The target is a DUF2155 domain-containing protein from Zetaproteobacteria. Its sequence, which may be one domain of the protein, is: MKKLALFAVALLMLSACEQKQAEQIEWQLPLEAQEDPHGSQNLAVVPDWAVAIPGEAELVWLEKSTTKTIPSIVSLGTATQVNGWDVQLLGLATGLRVENSAFLNDENVHNPAAFVQISKDGDIHYRGWLYQNFPELFGMDNLEWKVWLKGITLRPAS

The starting design is a 65-residue minibinder: SRPPTAADRKEIARLERIATVIRLEIIDLEAQLQKAGGKDPKIKAQIRMLMKRLRQVEARIARLQ

In silico complex, binder last:
Amino acid sequence: MKKLALFAVALLMLSACEQKQAEQIEWQLPLEAQEDPHGSQNLAVVPDWAVAIPGEAELVWLEKSTTKTIPSIVSLGTATQVNGWDVQLLGLATGLRVENSAFLNDENVHNPAAFVQISKDGDIHYRGWLYQNFPELFGMDNLEWKVWLKGITLRPAS
Amino acid sequence: SRPPTAADRKEIARLERIATVIRLEIIDLEAQLQKAGGKDPKIKAQIRMLMKRLRQVEARIARLQ
């Protein structure tokens, strides 16, 4: 009976510790690495599997001063200029997930995404994933322009 | 509207890091929700809570700018 009571107390204390650690980890994740340009670059490295998915991305550009939208299409491995911005499409995903700080493509998930680099005058203003289903969460959003992913179109591998 | 101080910029940077973590967690929970057939009420509630927290973090950032 005393040994069972000690195990029950230990299990409760372990559960409380895990809960508290999970909350601390959420607020103390290595976000400093994501803010640091070198750390952000490590987290923004395009996965090899994403480079191997041939296709196109349709981007939408909101000009905030006029509220007009401008579509653009960029093919994987190419660059284009839109409104004075240089845009490169570096990778595609059909079911983008993040797990343990790593990007993976889950074929059972519908989360279309495009890995882009948006720059002006040689300065990178955005490098990372755009998410079709989360246009408000990621992308270039400055005083004049907002850019998001409308969709992707895949090409056959052959 | 005065320009942000050095302390404000440091706080903004901290809050932006928190916002980034929340956004990534929302994406992962949405993927989990899809794998559960779109009907898991606990995952839906977690997403709603994180969206509310994200809006609160974003509002704090806006007040510092």

The site on the target is mostly loop: L29, L31, E32, Q34, D36, P37, H38, L43, D106, V109, H110, N111, F134, L137 and F138. Strands add R97, V98 and Y131. However reasonable they look, all the structures and binding effects here are computed, and none is measured. Each design makes one swap in the reference, meaning the best design so far.

After a swap of I to W at position 27, the binder is predicted to lose much of the starting reference's affinity. I27, on helix 1, sits against three target aromatics, Y131, F134 and F138. With W there, the binder cannot be placed reliably. Both side chains are hydrophobic, so the likely trouble is fitting a broad indole into a space that suits isoleucine. I27 stays.

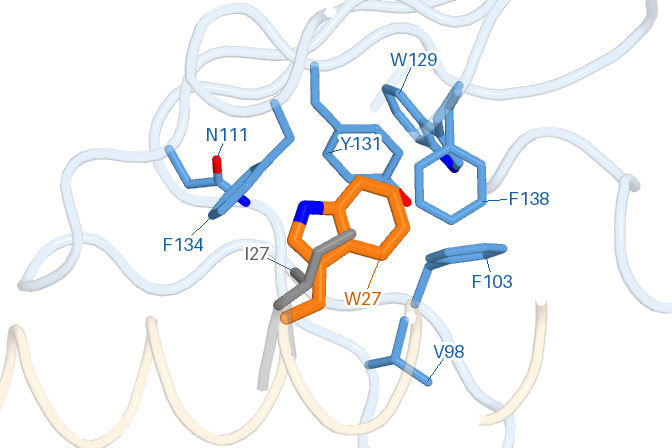
I to W at position 27, overlaid on the earlier pose, with the old side chain gray, the new one orange, and target residues including Y131, F134 and F138 blue. Each close-up shows one of several predicted models, with close polar atoms joined by dashes; the text counts only contacts that most of the models share.

The binder bearing R to Y at position 23 is modelled to engage the target far less tightly than the reference does. From helix 1, R23 hydrogen-bonds to the backbone of target L137 and leans on target F138. The variant has no dependable pose. Presumably a rigid phenol cannot reproduce the reach and hydrogen-bond geometry of arginine. The swap is dropped.

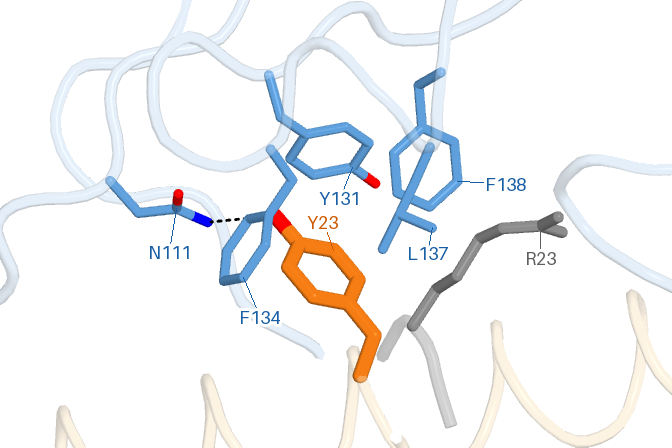
R to Y at position 23, with target Y131, F134, L137 and F138.

E to H at position 30: binder predicted tighter than the reference. This helix 1 position rests on target F134 both before and after, though the pose moves. An imidazole may be a better neighbour for a phenyl ring than a carboxylate, which is costly to shield from water. The H30 design becomes the reference.

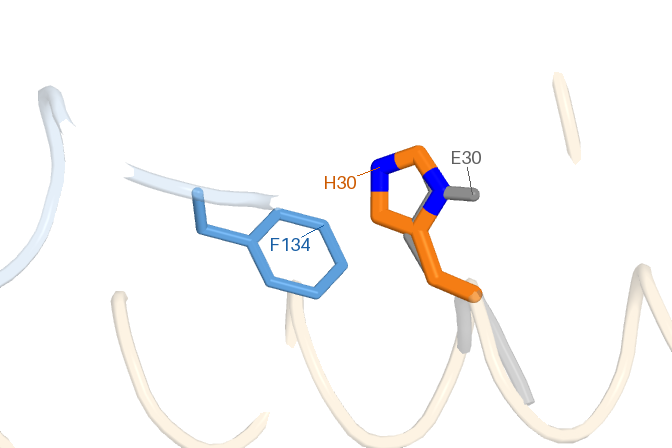
E to H at position 30 beside target F134, with the old binder overlaid on the new pose.

After R to K at position 55, computed affinity is about level with the reference. The pose adjusts, but neither side chain keeps a contact with the target from this spot on helix 2, and the positive charge is conserved. R55 remains.

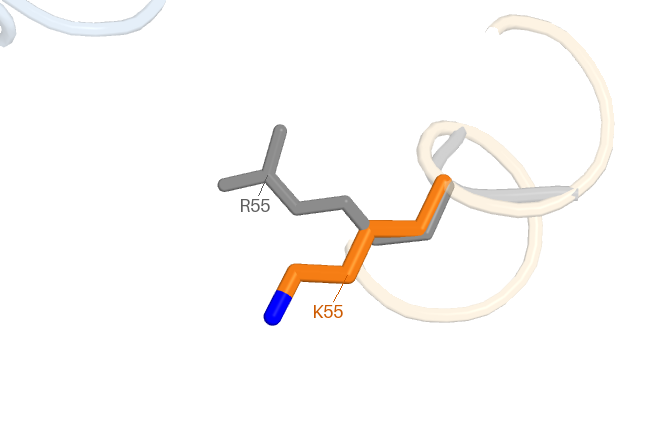
R to K at position 55, with the old binder overlaid on the new pose and no target residue near enough to draw.

With Q to A at position 34, the binder is expected to hold the target less tightly than the reference does. Binder Q34, on helix 1, lies against target H110 and hydrogen-bonds to its backbone, while alanine makes no lasting contact. As the pose changes, binder A31 also loses target V109, and binder K35 loses its salt bridge to target D106. The glutamine seems to anchor this end of the helix, and it is kept.

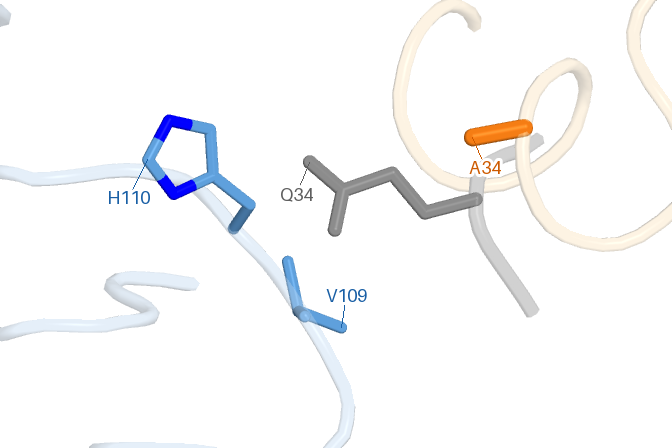
Q to A at binder position 34, with target V109 and H110.

R to N at position 55: binder predicted on par with the reference. The pose moves, and asparagine, like arginine, finds no regular partner on the target. Shortening the side chain and removing its charge apparently matter little here. The reference stands.

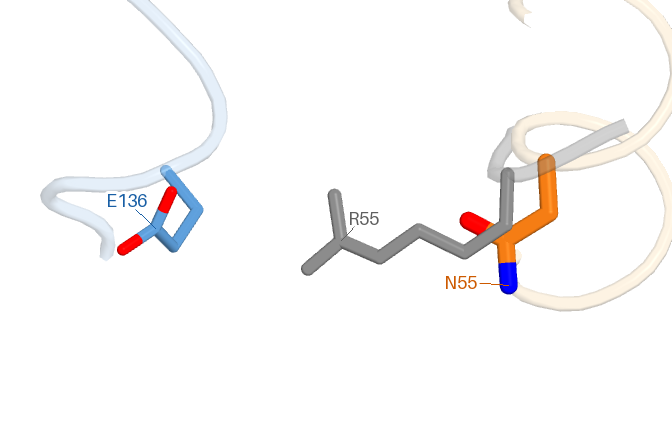
R to N at position 55, with target E136.

After K to L at position 35, modelled affinity falls far below that of the reference. K35, on helix 1, lies near the like charge of target R97, but it also forms a salt bridge with target D106 and touches target V109. Leucine leaves the binding mode unresolved. The salt bridge is probably worth more than any relief from repulsion, and K35 stays.

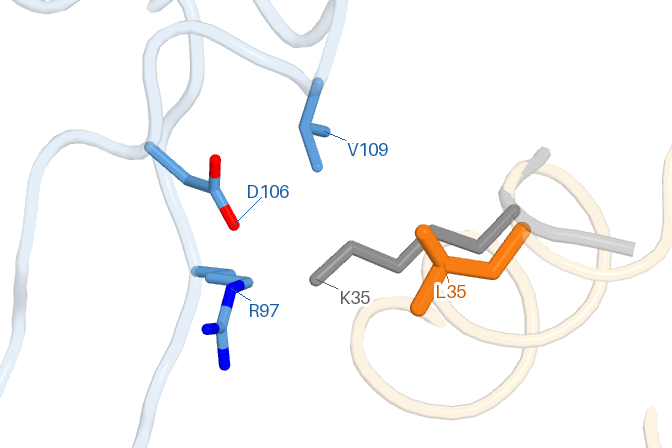
K to L at position 35, overlaid on the earlier pose, with target R97, D106 and V109.

The design carrying L to Y at position 24 is predicted to bind less tightly than the reference. L24, on helix 1, nestles among target H38, L43, F103 and F138. In a shifted pose, tyrosine meets target V98 instead, and binder V21 picks up target L31. The longer, polar-tipped ring may not fit leucine's niche, and the new contacts apparently fail to compensate. L24 is retained.

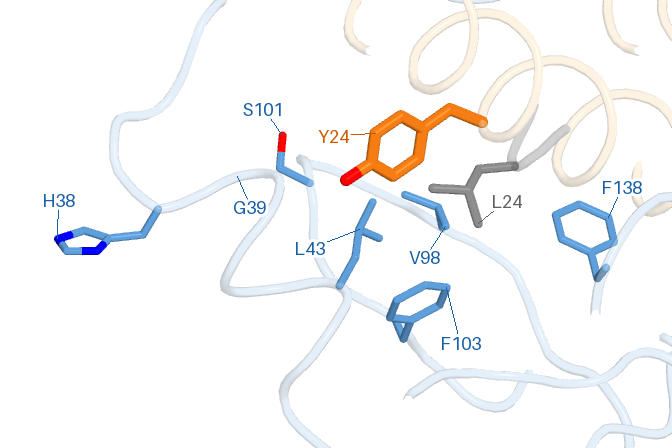
L to Y at position 24, with target H38, L43, V98, F103 and F138.

L to N at position 50: binder computed to be tighter than the reference. Neither residue at this helix 2 position holds a contact with the target. The pose changes, however, and binder T20 on helix 1 now rests against target F138. The benefit may therefore be indirect, although the contacts do not show why asparagine causes the movement. N50 joins H30 in the reference.

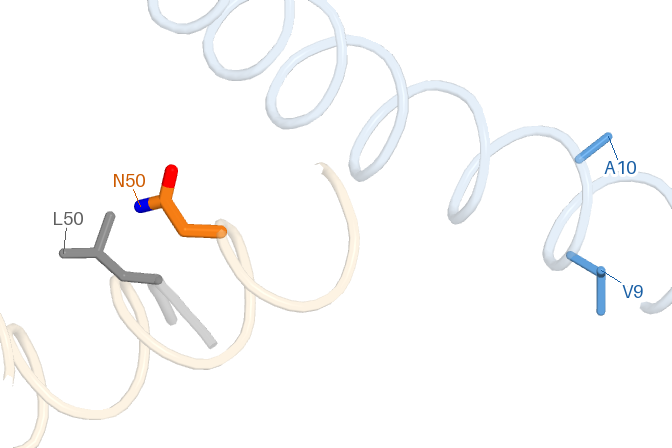
L to N at position 50, with target V9 and A10.

After M to L at position 49, the binder is expected to roughly match the reference in affinity. One hydrophobic side chain replaces another on helix 2, and despite a change of pose, neither engages the target consistently. M49 stays.

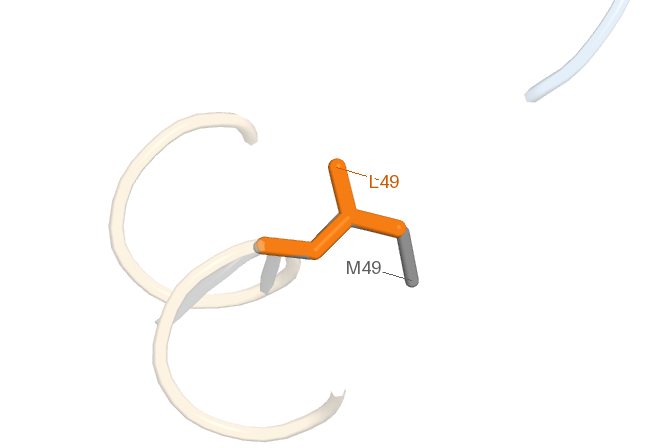
M to L at position 49, with the old binder overlaid on the new pose and no target residue within drawing range.

The binder bearing R to Y at position 23, now alongside H30 and N50, is predicted to engage far less tightly than the reference. Here R23 lies against both L137 and F138 of the target and still hydrogen-bonds to the L137 backbone. Tyrosine again yields no trustworthy pose. The same result in two backgrounds suggests that the problem is local to this position. R23 is kept.

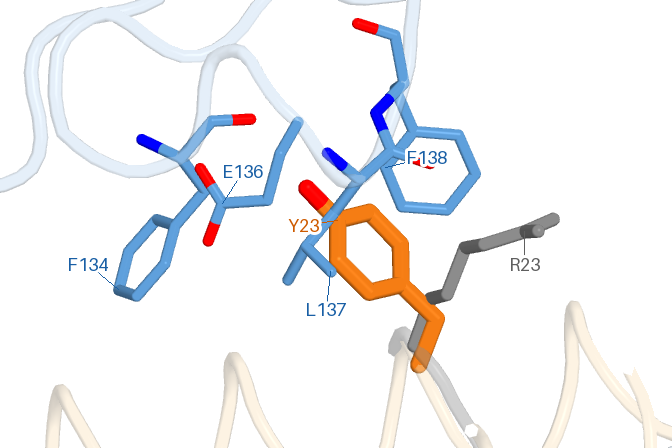
R to Y at position 23, overlaid on the earlier pose, with target F134, E136, L137 and F138.

I to Y at position 27: binder modelled as far looser than the reference. I27 now contacts target L137 as well as Y131, F134 and F138, whereas the tyrosine design has no well-defined placement. Taken with the tryptophan result, this suggests that the aromatic cluster accepts a compact aliphatic group but lacks room for a large ring. The swap is set aside.

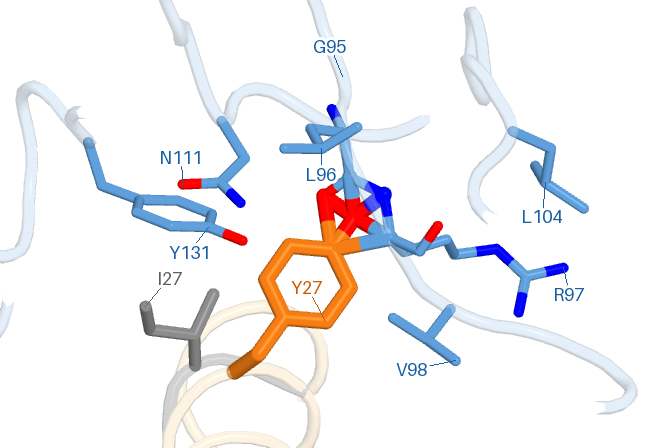
I to Y at position 27, with target R97, V98, N111 and Y131.

After M to Y at position 51, the binder shows a predicted gain in affinity over the reference. M51 has no persistent contact with the target, while tyrosine reaches from helix 2 to graze target F134 and L137. The ring may extend the hydrophobic patch that helix 1 already covers, though such light contact makes this explanation tentative. Y51 is carried forward with H30 and N50.

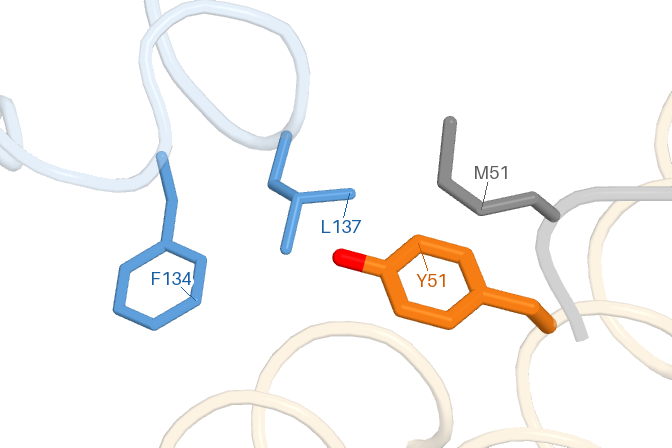
M to Y at position 51, with target F134 and L137.

With M to L at position 49 in this new background, the binder is computed to engage about as tightly as the reference. Even with Y51 nearby on helix 2, neither methionine nor leucine settles against the target. The swap is not adopted.

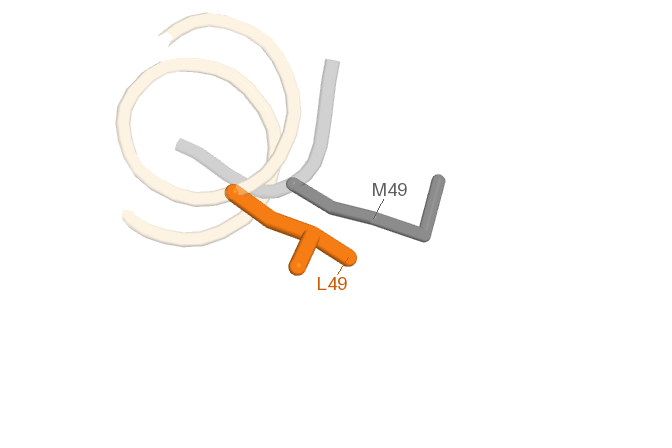
M to L at position 49, with no target residue close enough to show.

R to K at position 63: binder expected to be on par with the reference. The position lies near the end of helix 2, where neither residue has a stable target partner. An exchange that preserves charge plausibly changes little there, and R63 remains.

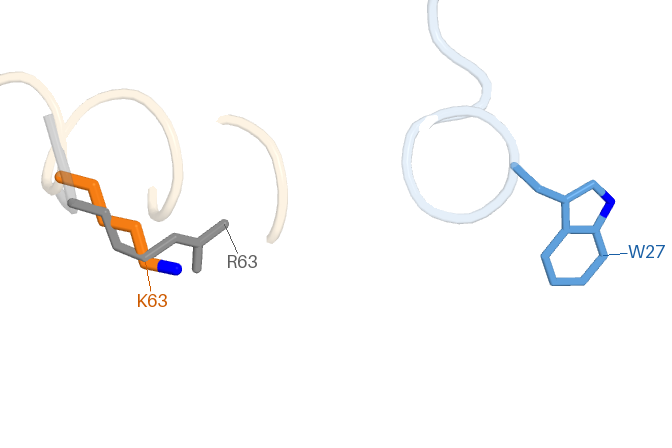
R to K at position 63, with target W27.

After E to W at position 25, predicted affinity stays close to that of the reference. E25, on helix 1, only brushes target H38, and tryptophan makes no sustained contact. The lost touch seems to be worth little, and the added hydrophobic surface goes unused. E25 stays.

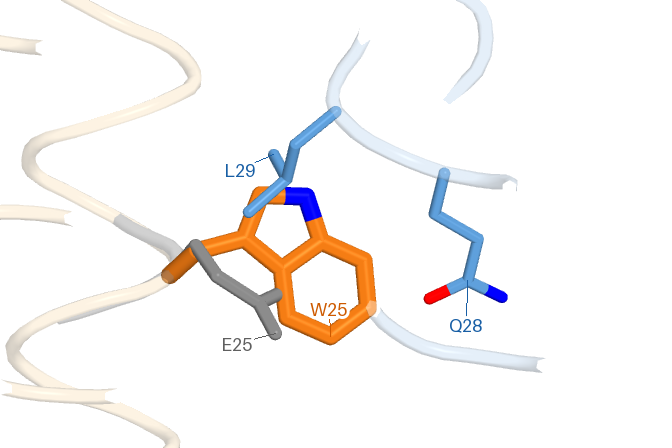
E to W at position 25, with target Q28 and L29 and the old binder overlaid on the new pose.

The binder bearing M to N at position 49 is modelled to hold the target about as tightly as the reference does. Neither side chain makes a regular target contact from helix 2. Polar asparagine fares like nonpolar leucine, which fits a position with little role in binding. The reference is unchanged.

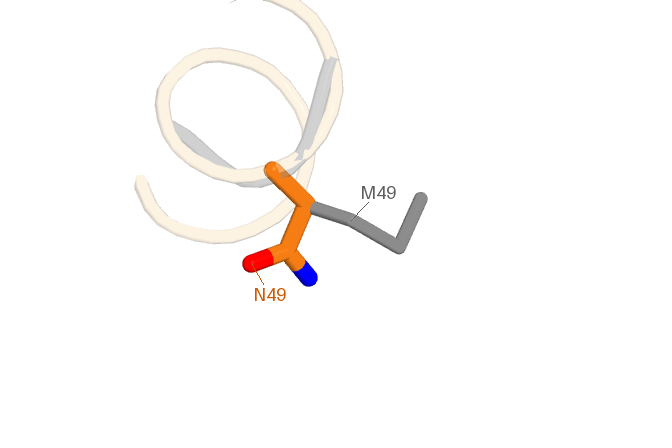
M to N at position 49, with no target residue near enough to appear.

The best design overall combines E to H at position 30, L to N at position 50 and M to Y at position 51. It is predicted to bind far better than the start, and its interface is modelled with confidence.

Final sequence: SRPPTAADRKEIARLERIATVIRLEIIDLHAQLQKAGGKDPKIKAQIRMNYKRLRQVEARIARLQ

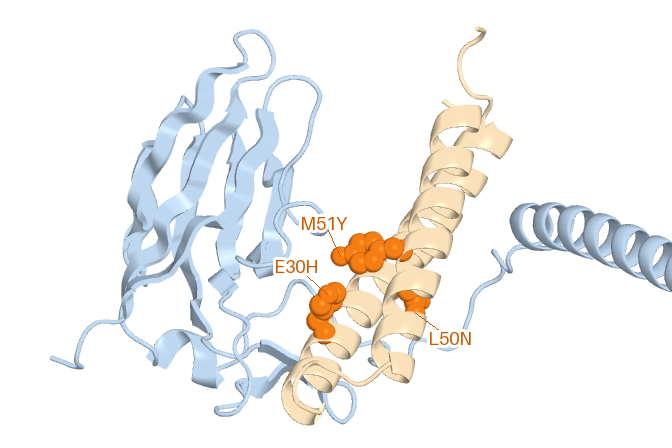
The whole final complex, with the target pale blue, the binder pale orange, and the changed side chains H30, N50 and Y51 as orange spheres.

Against this target, the predictions favor a binder whose helix 1 carries most of the interface. At its centre they favor aliphatic side chains of moderate size: I27 against target Y131, F134, L137 and F138, and L24 against target H38, L43 and F138. Rings are favored beside that centre, with H30 on target F134 and Y51 lightly meeting target F134 and L137. The preferred polar residues have specific partners: binder R23 and Q34 hydrogen-bond to the target backbone at L137 and H110, respectively, and binder K35 pairs with target D106.

Other modelled contacts are untested by swaps, including binder R14 and I18 on target L31, and a hydrogen bond from binder R53 to target Q34. Asparagine is favored over leucine at binder position 50, perhaps through its effect on the pose, while the swaps tried at 25, 49, 55 and 63 make little difference. The predictions argue against large aromatics at binder positions 23, 24 and 27, against trimming 34 to alanine, and against trading the charge at 35 for leucine.